A nanobody against ribosomal protein S25

The surface covered by the nanobody lay on the 40S ribosomal protein S25 of Lotharella and consisted of strands rich in isoleucine, bordered by loops bearing lysine, tyrosine and proline. All structures and binding effects described here were predicted by computation, and none was measured.

Target sequence: MVSKKSTRKITNLNTTFSKKISNLSPMIKNDILKEIKLKKVFTSLSISCLLNIKHSIILHIIEKLMFEKHLILIQYSTKEKFYILINPDII

Starting nanobody: QVQLQESGGGLVQAGGSLRLSCAASGNISSLNFMGWYRQAPGKEREFVAAIVWDDMTVYADSVKGRFTISRDNAKNTVYLQMNSLKPEDTAVYYCASGNLEYWGQGTQVTVSS

Predicted complex (target, then binder):
Amino acid sequence: MVSKKSTRKITNLNTTFSKKISNLSPMIKNDILKEIKLKKVFTSLSISCLLNIKHSIILHIIEKLMFEKHLILIQYSTKEKFYILINPDII
Amino acid sequence: QVQLQESGGGLVQAGGSLRLSCAASGNISSLNFMGWYRQAPGKEREFVAAIVWDDMTVYADSVKGRFTISRDNAKNTVYLQMNSLKPEDTAVYYCASGNLEYWGQGTQVTVSS
Repeated sequence: MVSKKSTRKITNLNTTFSKKISNLSPMIKNDILKEIKLKKVFTSLSISCLLNIKHSIILHIIEKLMFEKHLILIQYSTKEKFYILINPDII
Repeated sequence: QVQLQESGGGLVQAGGSLRLSCAASGNISSLNFMGWYRQAPGKEREFVAAIVWDDMTVYADSVKGRFTISRDNAKNTVYLQMNSLKPEDTAVYYCASGNLEYWGQGTQVTVSS
């Protein structure tokens, strides 16, 4: 069984950054979705820092989830935007 | 379809309390999100509080510790208990559900100093 950390290493960040985000490894995408499902309420930066995944990749996943109506954006502080998972069927 | 009806607004002095109600026409226990937003004149509508499918609650920083959201699935009703009210809490309060697809008509809350 390949560890989550090993999978991210195998993904080769240079190749990922030179390609469209839509080519993101399914295992990295699943890691992000699992964390979103666990947190339910989160910021893009919190997921990025926790998983050590580039912030732009997290933003792309969030944009897709917003379009598919799995998240709503709330802004309950003047400095931060938070997302709430409203439909847990994301994995 | 869900229809939402707010009630419980009114005029209150600073430091007072109000309880807002939002009655839903559907079964609110099956809704993934129920929330309160507010809009003061000349300002953007802003998030106040929400309750999600597993009864987790979320509050804006400005109301945390003063407001409590709850629901009664038997009555298909969501409540917002507002304590220690301040003049800056003056706004029209809206109930929302779904992916912010369903909104009530709003109820006015006015807090006088």

Residues were numbered sequentially along each chain, without an antibody scheme. Initially, the binder's CDR1 and CDR3 loops covered target I72 and I86, its CDR2 met target K40, V41, I84 and P88, and its framework rested on target I74 and Y76. Each step modified the incumbent, the best design so far, and was judged against it.

The first step, F33→M/L100→W, changed two binder residues that touched target I72, with F33 also reaching target I86. The variant was predicted to associate far less readily than the incumbent. It could not be placed reliably on the target, so no contacts explained the loss.

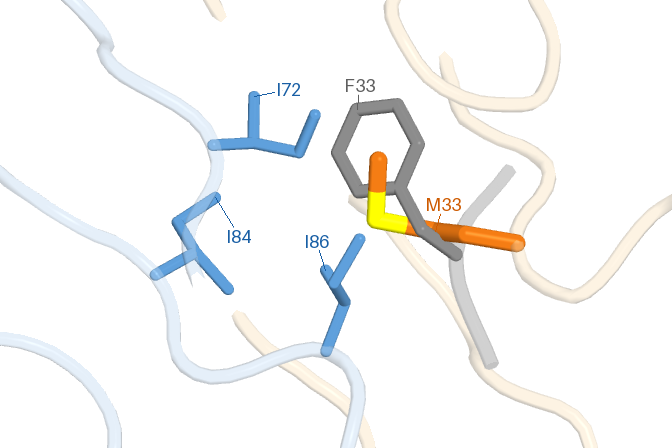
F33→M beside target I72, I84 and I86, with the old side chain gray, the new one orange and target residues blue. Here and below, any dashes link polar atoms that lie close in one sampled model; some don't hold up in repeat predictions, and the text doesn't count them.

F33→W/L100→M replaced the same pair over target I72. This variant was computed to bind less tightly. Its placement was also uncertain, but since both side chains remained nonpolar, shape may have mattered as well as hydrophobicity.

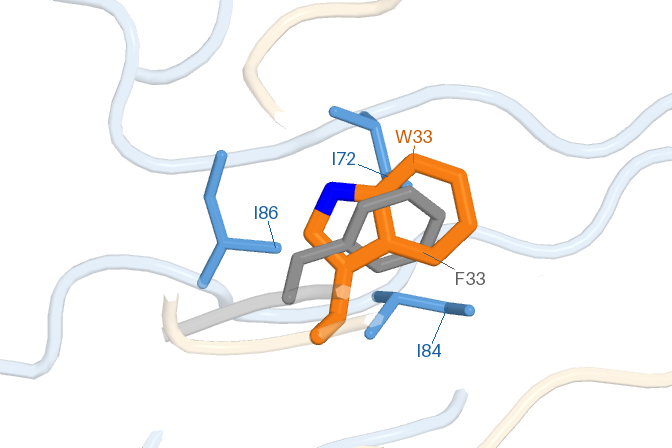
F33→W beside target I72, I84 and I86.

F33→N/L100→G exchanged those partners of target I72 for a small amide and a residue without a side chain. The predicted grip loosened greatly. No dependable pose emerged, and the loss of hydrophobic cover for the target's isoleucines was a plausible cause.

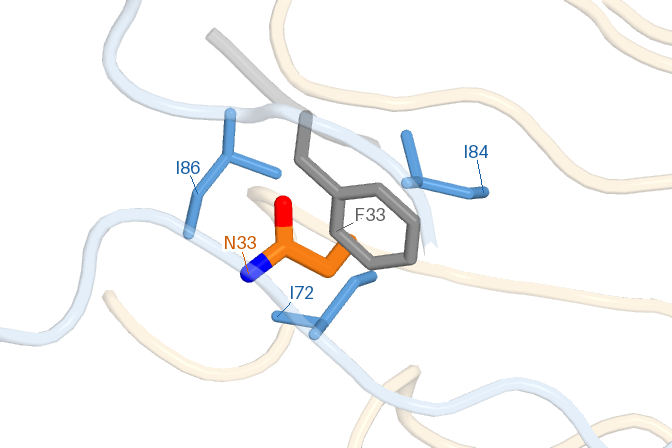
F33→N beside target I72, I84 and I86.

N32→W/V52→F altered a CDR1 asparagine hydrogen-bonded to the backbone of target I86 and a CDR2 valine that grazed target I84. The variant was expected to associate less readily. W32 lay along target L85 to P88 and F52 met target K40, V41 and I84, but binder F33 lost target I72 and binder D54 no longer rested against target K40. The added bulk may have disturbed existing contacts.

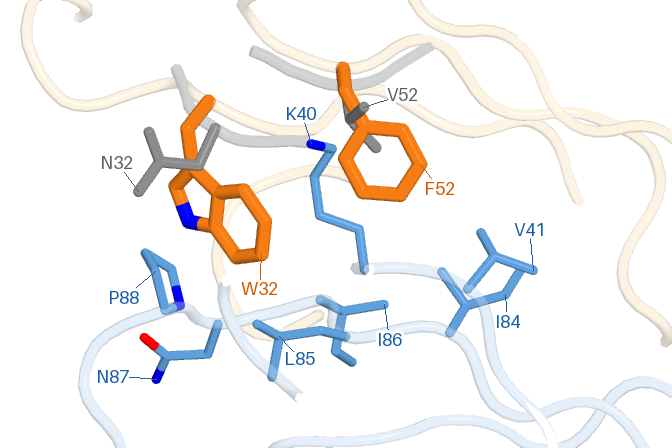
N32→W/V52→F near target K40, V41 and I84 to P88, with the old binder laid onto the new pose.

L100→R changed only the CDR3 leucine resting on target I72. The variant was predicted to bind less tightly. Arginine still reached that isoleucine, but its charged end probably suited the nonpolar site less well.

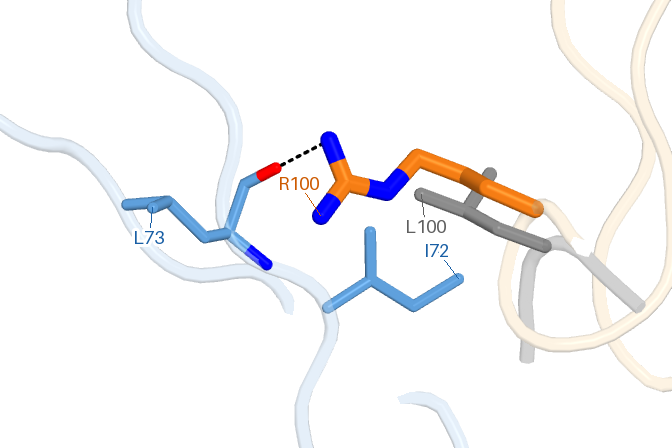
L100→R beside target I72 and L73.

V58→T put a hydroxyl in place of a methyl on a CDR2 residue touching target I84. The modelled grip tightened, and the variant became the incumbent. T58 lay against target V41, while binder F33 and V52 closed onto target I84. Binder N32 gave up its hydrogen bond and packing with target I86 and met target P88. The benefit may have come from this resettling around a similarly sized but more polar residue.

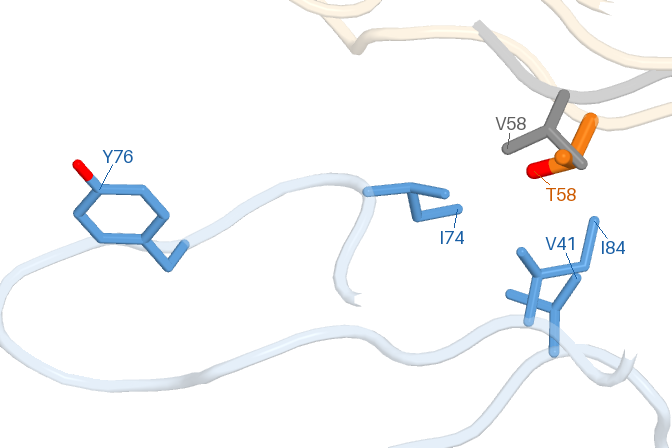
V58→T among target V41, I74, Y76 and I84.

M56→F/Y59→M changed a CDR2 methionine lying on target K40 and V41 and a tyrosine with no lasting target contact. The variant was predicted to associate more readily, and both substitutions were carried forward. F56 kept the same partners, while M59 only brushed target Q75. A ring may have covered the valine and the lysine's hydrocarbon stem better, although neither substitution was tested alone.

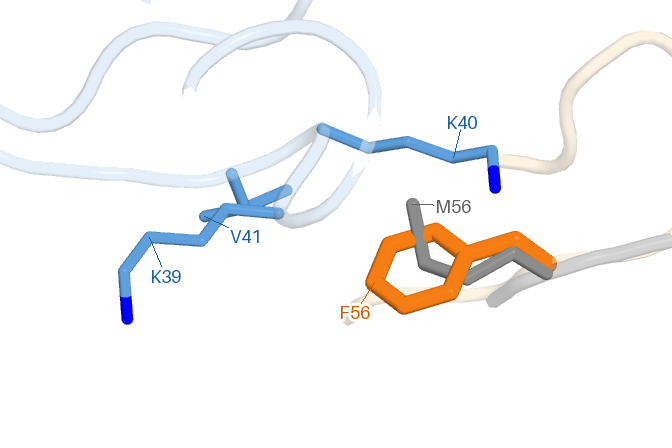
M56→F beside target K39, K40 and V41.

A50→G/D54→N replaced a CDR2 alanine that grazed target I84 and the aspartate forming a salt bridge with target K40. The variant was computed to bind far less tightly. The pose shifted, leaving G50 without a steady partner and N54 just touching target I86. Despite new contacts, including a hydrogen bond from binder Y37 to the backbone of target I74, binder V52 and W53 both lost target K40. The salt bridge had possibly anchored the loop.

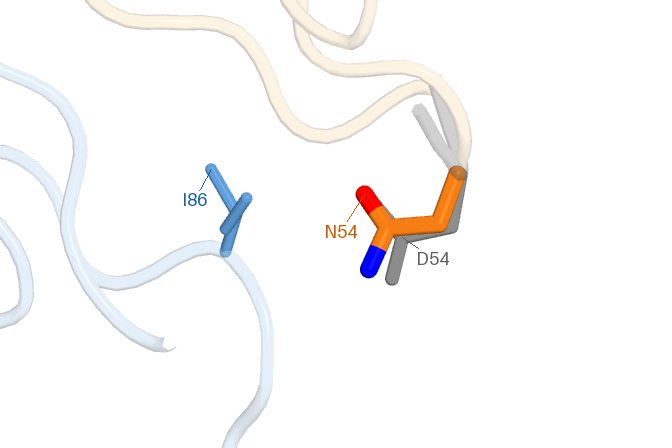
D54→N near target I86, with the old binder laid onto the new pose.

D54→N alone then neutralized the partner of target K40. The predicted grip loosened greatly, and no reliable pose was found. Because asparagine nearly matches aspartate in size, the missing charge was the likely cause, and could have accounted for the preceding result too.

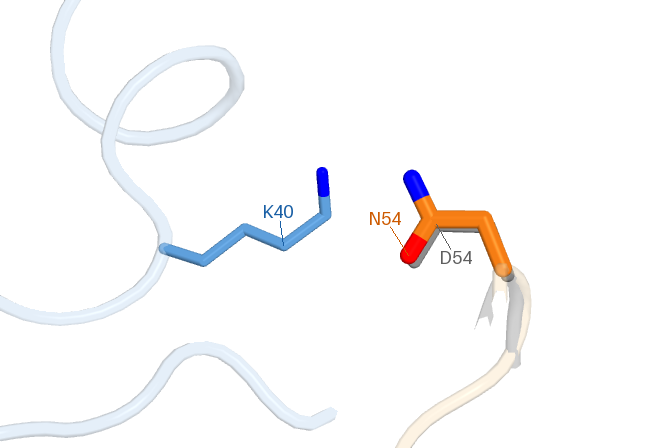
D54→N beside target K40, with the variant laid onto the earlier design's pose.

D54→R/F56→R replaced that aspartate together with the ring covering target K40 and V41. The variant was expected to associate far less readily. Its position could not be established, though lost charge pairing and repulsion from the target's lysines were reasonable explanations.

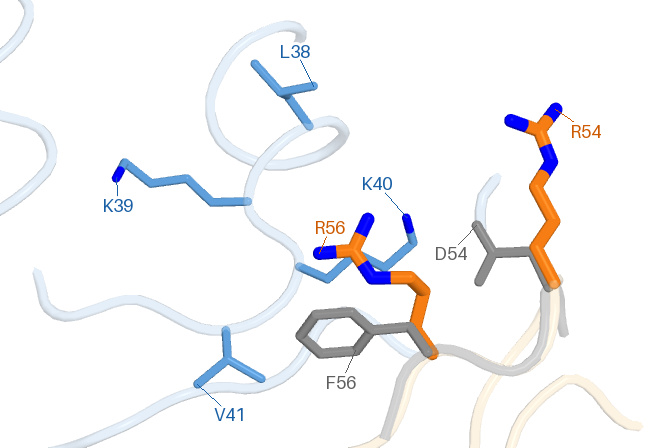
D54→R/F56→R near target L38 to V41, with the variant laid onto the earlier design's pose.

N32→W/G98→I enlarged two lightly engaged binder residues, the first skimming target I86 to P88 and the second, in CDR3, target I86. The variant was predicted to bind less tightly. W32 rested on target N87 and P88, while I98 found no steady partner. These contacts did not explain the decline.

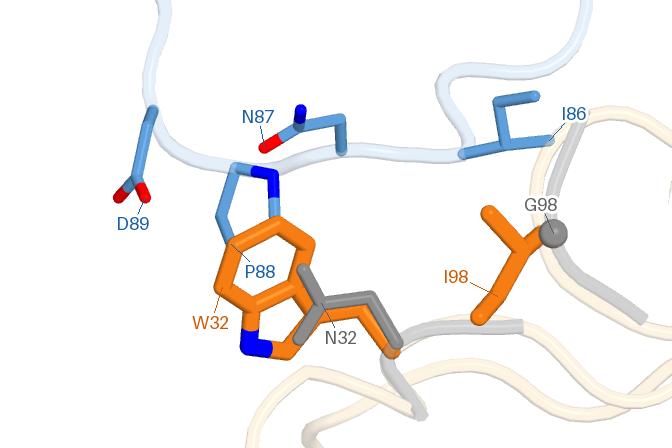
N32→W/G98→I beside target I86 to D89.

W53→M replaced the CDR2 tryptophan that spanned target K40 and L85 to P88. The computed grip loosened sharply, and the variant had no trustworthy pose. A flexible methionine probably could not bridge those two target segments as the broad, rigid indole had.

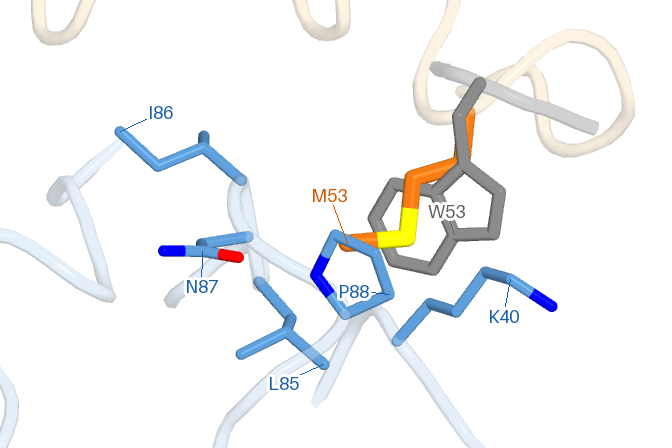
W53→M near target K40 and L85 to P88, with the variant laid onto the earlier design's pose.

V52→E/F56→Y changed the binder valine lying against target K40 and I84 and the ring on target K40 and V41. The variant was predicted to associate far less readily. No contacts could be assigned with confidence. Burying a carboxylate beside isoleucine may have been costly, but the tyrosine hydroxyl could also have contributed.

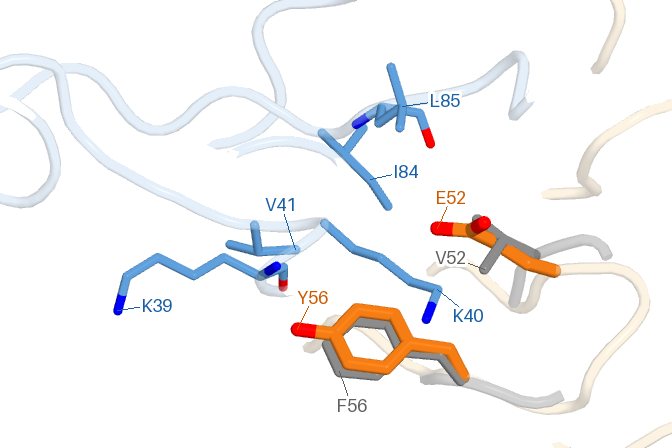
V52→E/F56→Y near target K40, V41 and I84, with the variant laid onto the earlier design's pose.

D54→R alone reversed the charge paired with target K40. The variant was modelled to bind less tightly. R54 had no stable partner, while binder N32 and W53 gained hydrogen bonds to the backbone of target I86 and L85, respectively. Loss of the salt bridge again seemed responsible, and the new bonds may explain why arginine cost less than asparagine.

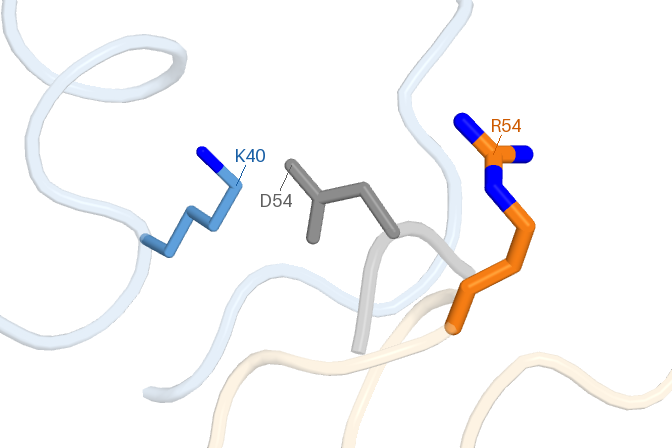
D54→R beside target K40.

T58→L put a larger, nonpolar residue in place of the threonine touching target V41. The predicted grip loosened. L58 reached target I74 and Y76 as well as V41, but binder W53 lost target N87. The longer side chain may have nudged CDR2 out of its better fit.

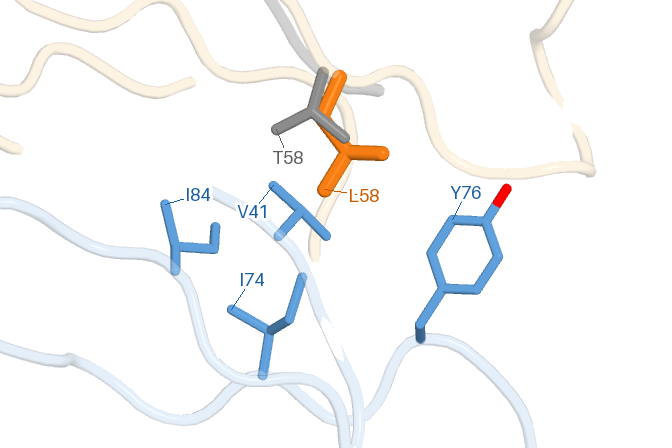
T58→L among target V41, I74, Y76 and I84.

N32→L/F56→W replaced the asparagine skimming target I86 to P88 and the phenylalanine on target K40 and V41. The variant was predicted to associate more readily and became the incumbent. L32 met target N87, and W56 retained the phenylalanine's partners. Binder T58 left target V41 to pack against and hydrogen-bond with target Y76, whose backbone also bonded to that of binder D61. Binder F33 and V52 lost target I84. The new hydrogen bonds may have outweighed these losses, though the credit could not be divided between the substitutions.

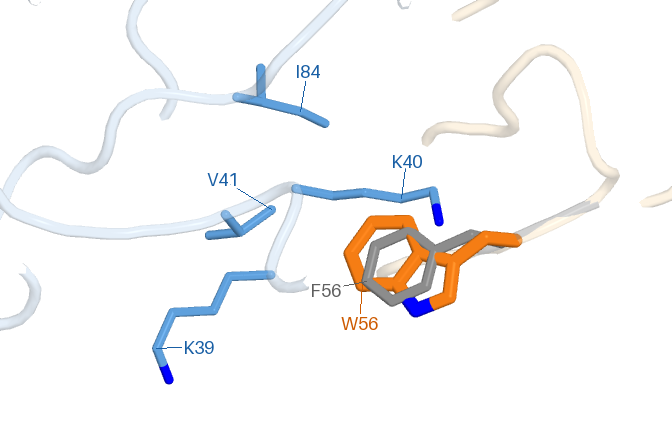
F56→W beside target K39, K40, V41 and I84.

The best design overall thus carried N32→L/M56→W/V58→T/Y59→M. Its interface was modelled with confidence, and it was predicted to bind far more tightly than the starting nanobody.

Final nanobody: QVQLQESGGGLVQAGGSLRLSCAASGNISSLLFMGWYRQAPGKEREFVAAIVWDDWTTMADSVKGRFTISRDNAKNTVYLQMNSLKPEDTAVYYCASGNLEYWGQGTQVTVSS

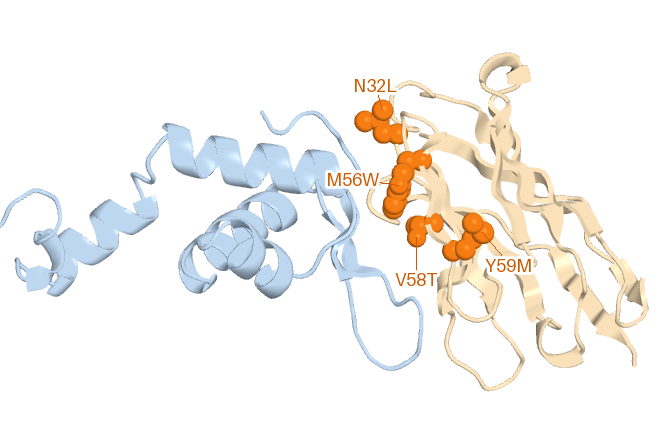
The whole final complex, with the target pale blue, the binder pale orange and side chains that differ from the start as orange spheres.

Taken together, the predictions favored a binder that surrounded target K40 with a negative charge and broad rings. The clearest evidence was for binder D54, which supplied the salt bridge, and W53, which linked that lysine to target L85 to P88. Small, polar threonine outperformed valine and leucine at binder position 58. Phenylalanine or tryptophan at 56, leucine at 32 and methionine at 59 appeared in improved designs, but only through paired substitutions. Nonpolar binder residues covered the target's isoleucines, with F33 on I72 and I86, L100 on I72, and the unvaried F47 on I74. The predictions disfavored neutralizing or reversing the charge at binder position 54, methionine at 53 and arginine at 100. Less certainly, they also disfavored tryptophan at 32 and the replacements tried for F33 and V52. Extra contacts from larger side chains did not reliably help, particularly when established ones were lost.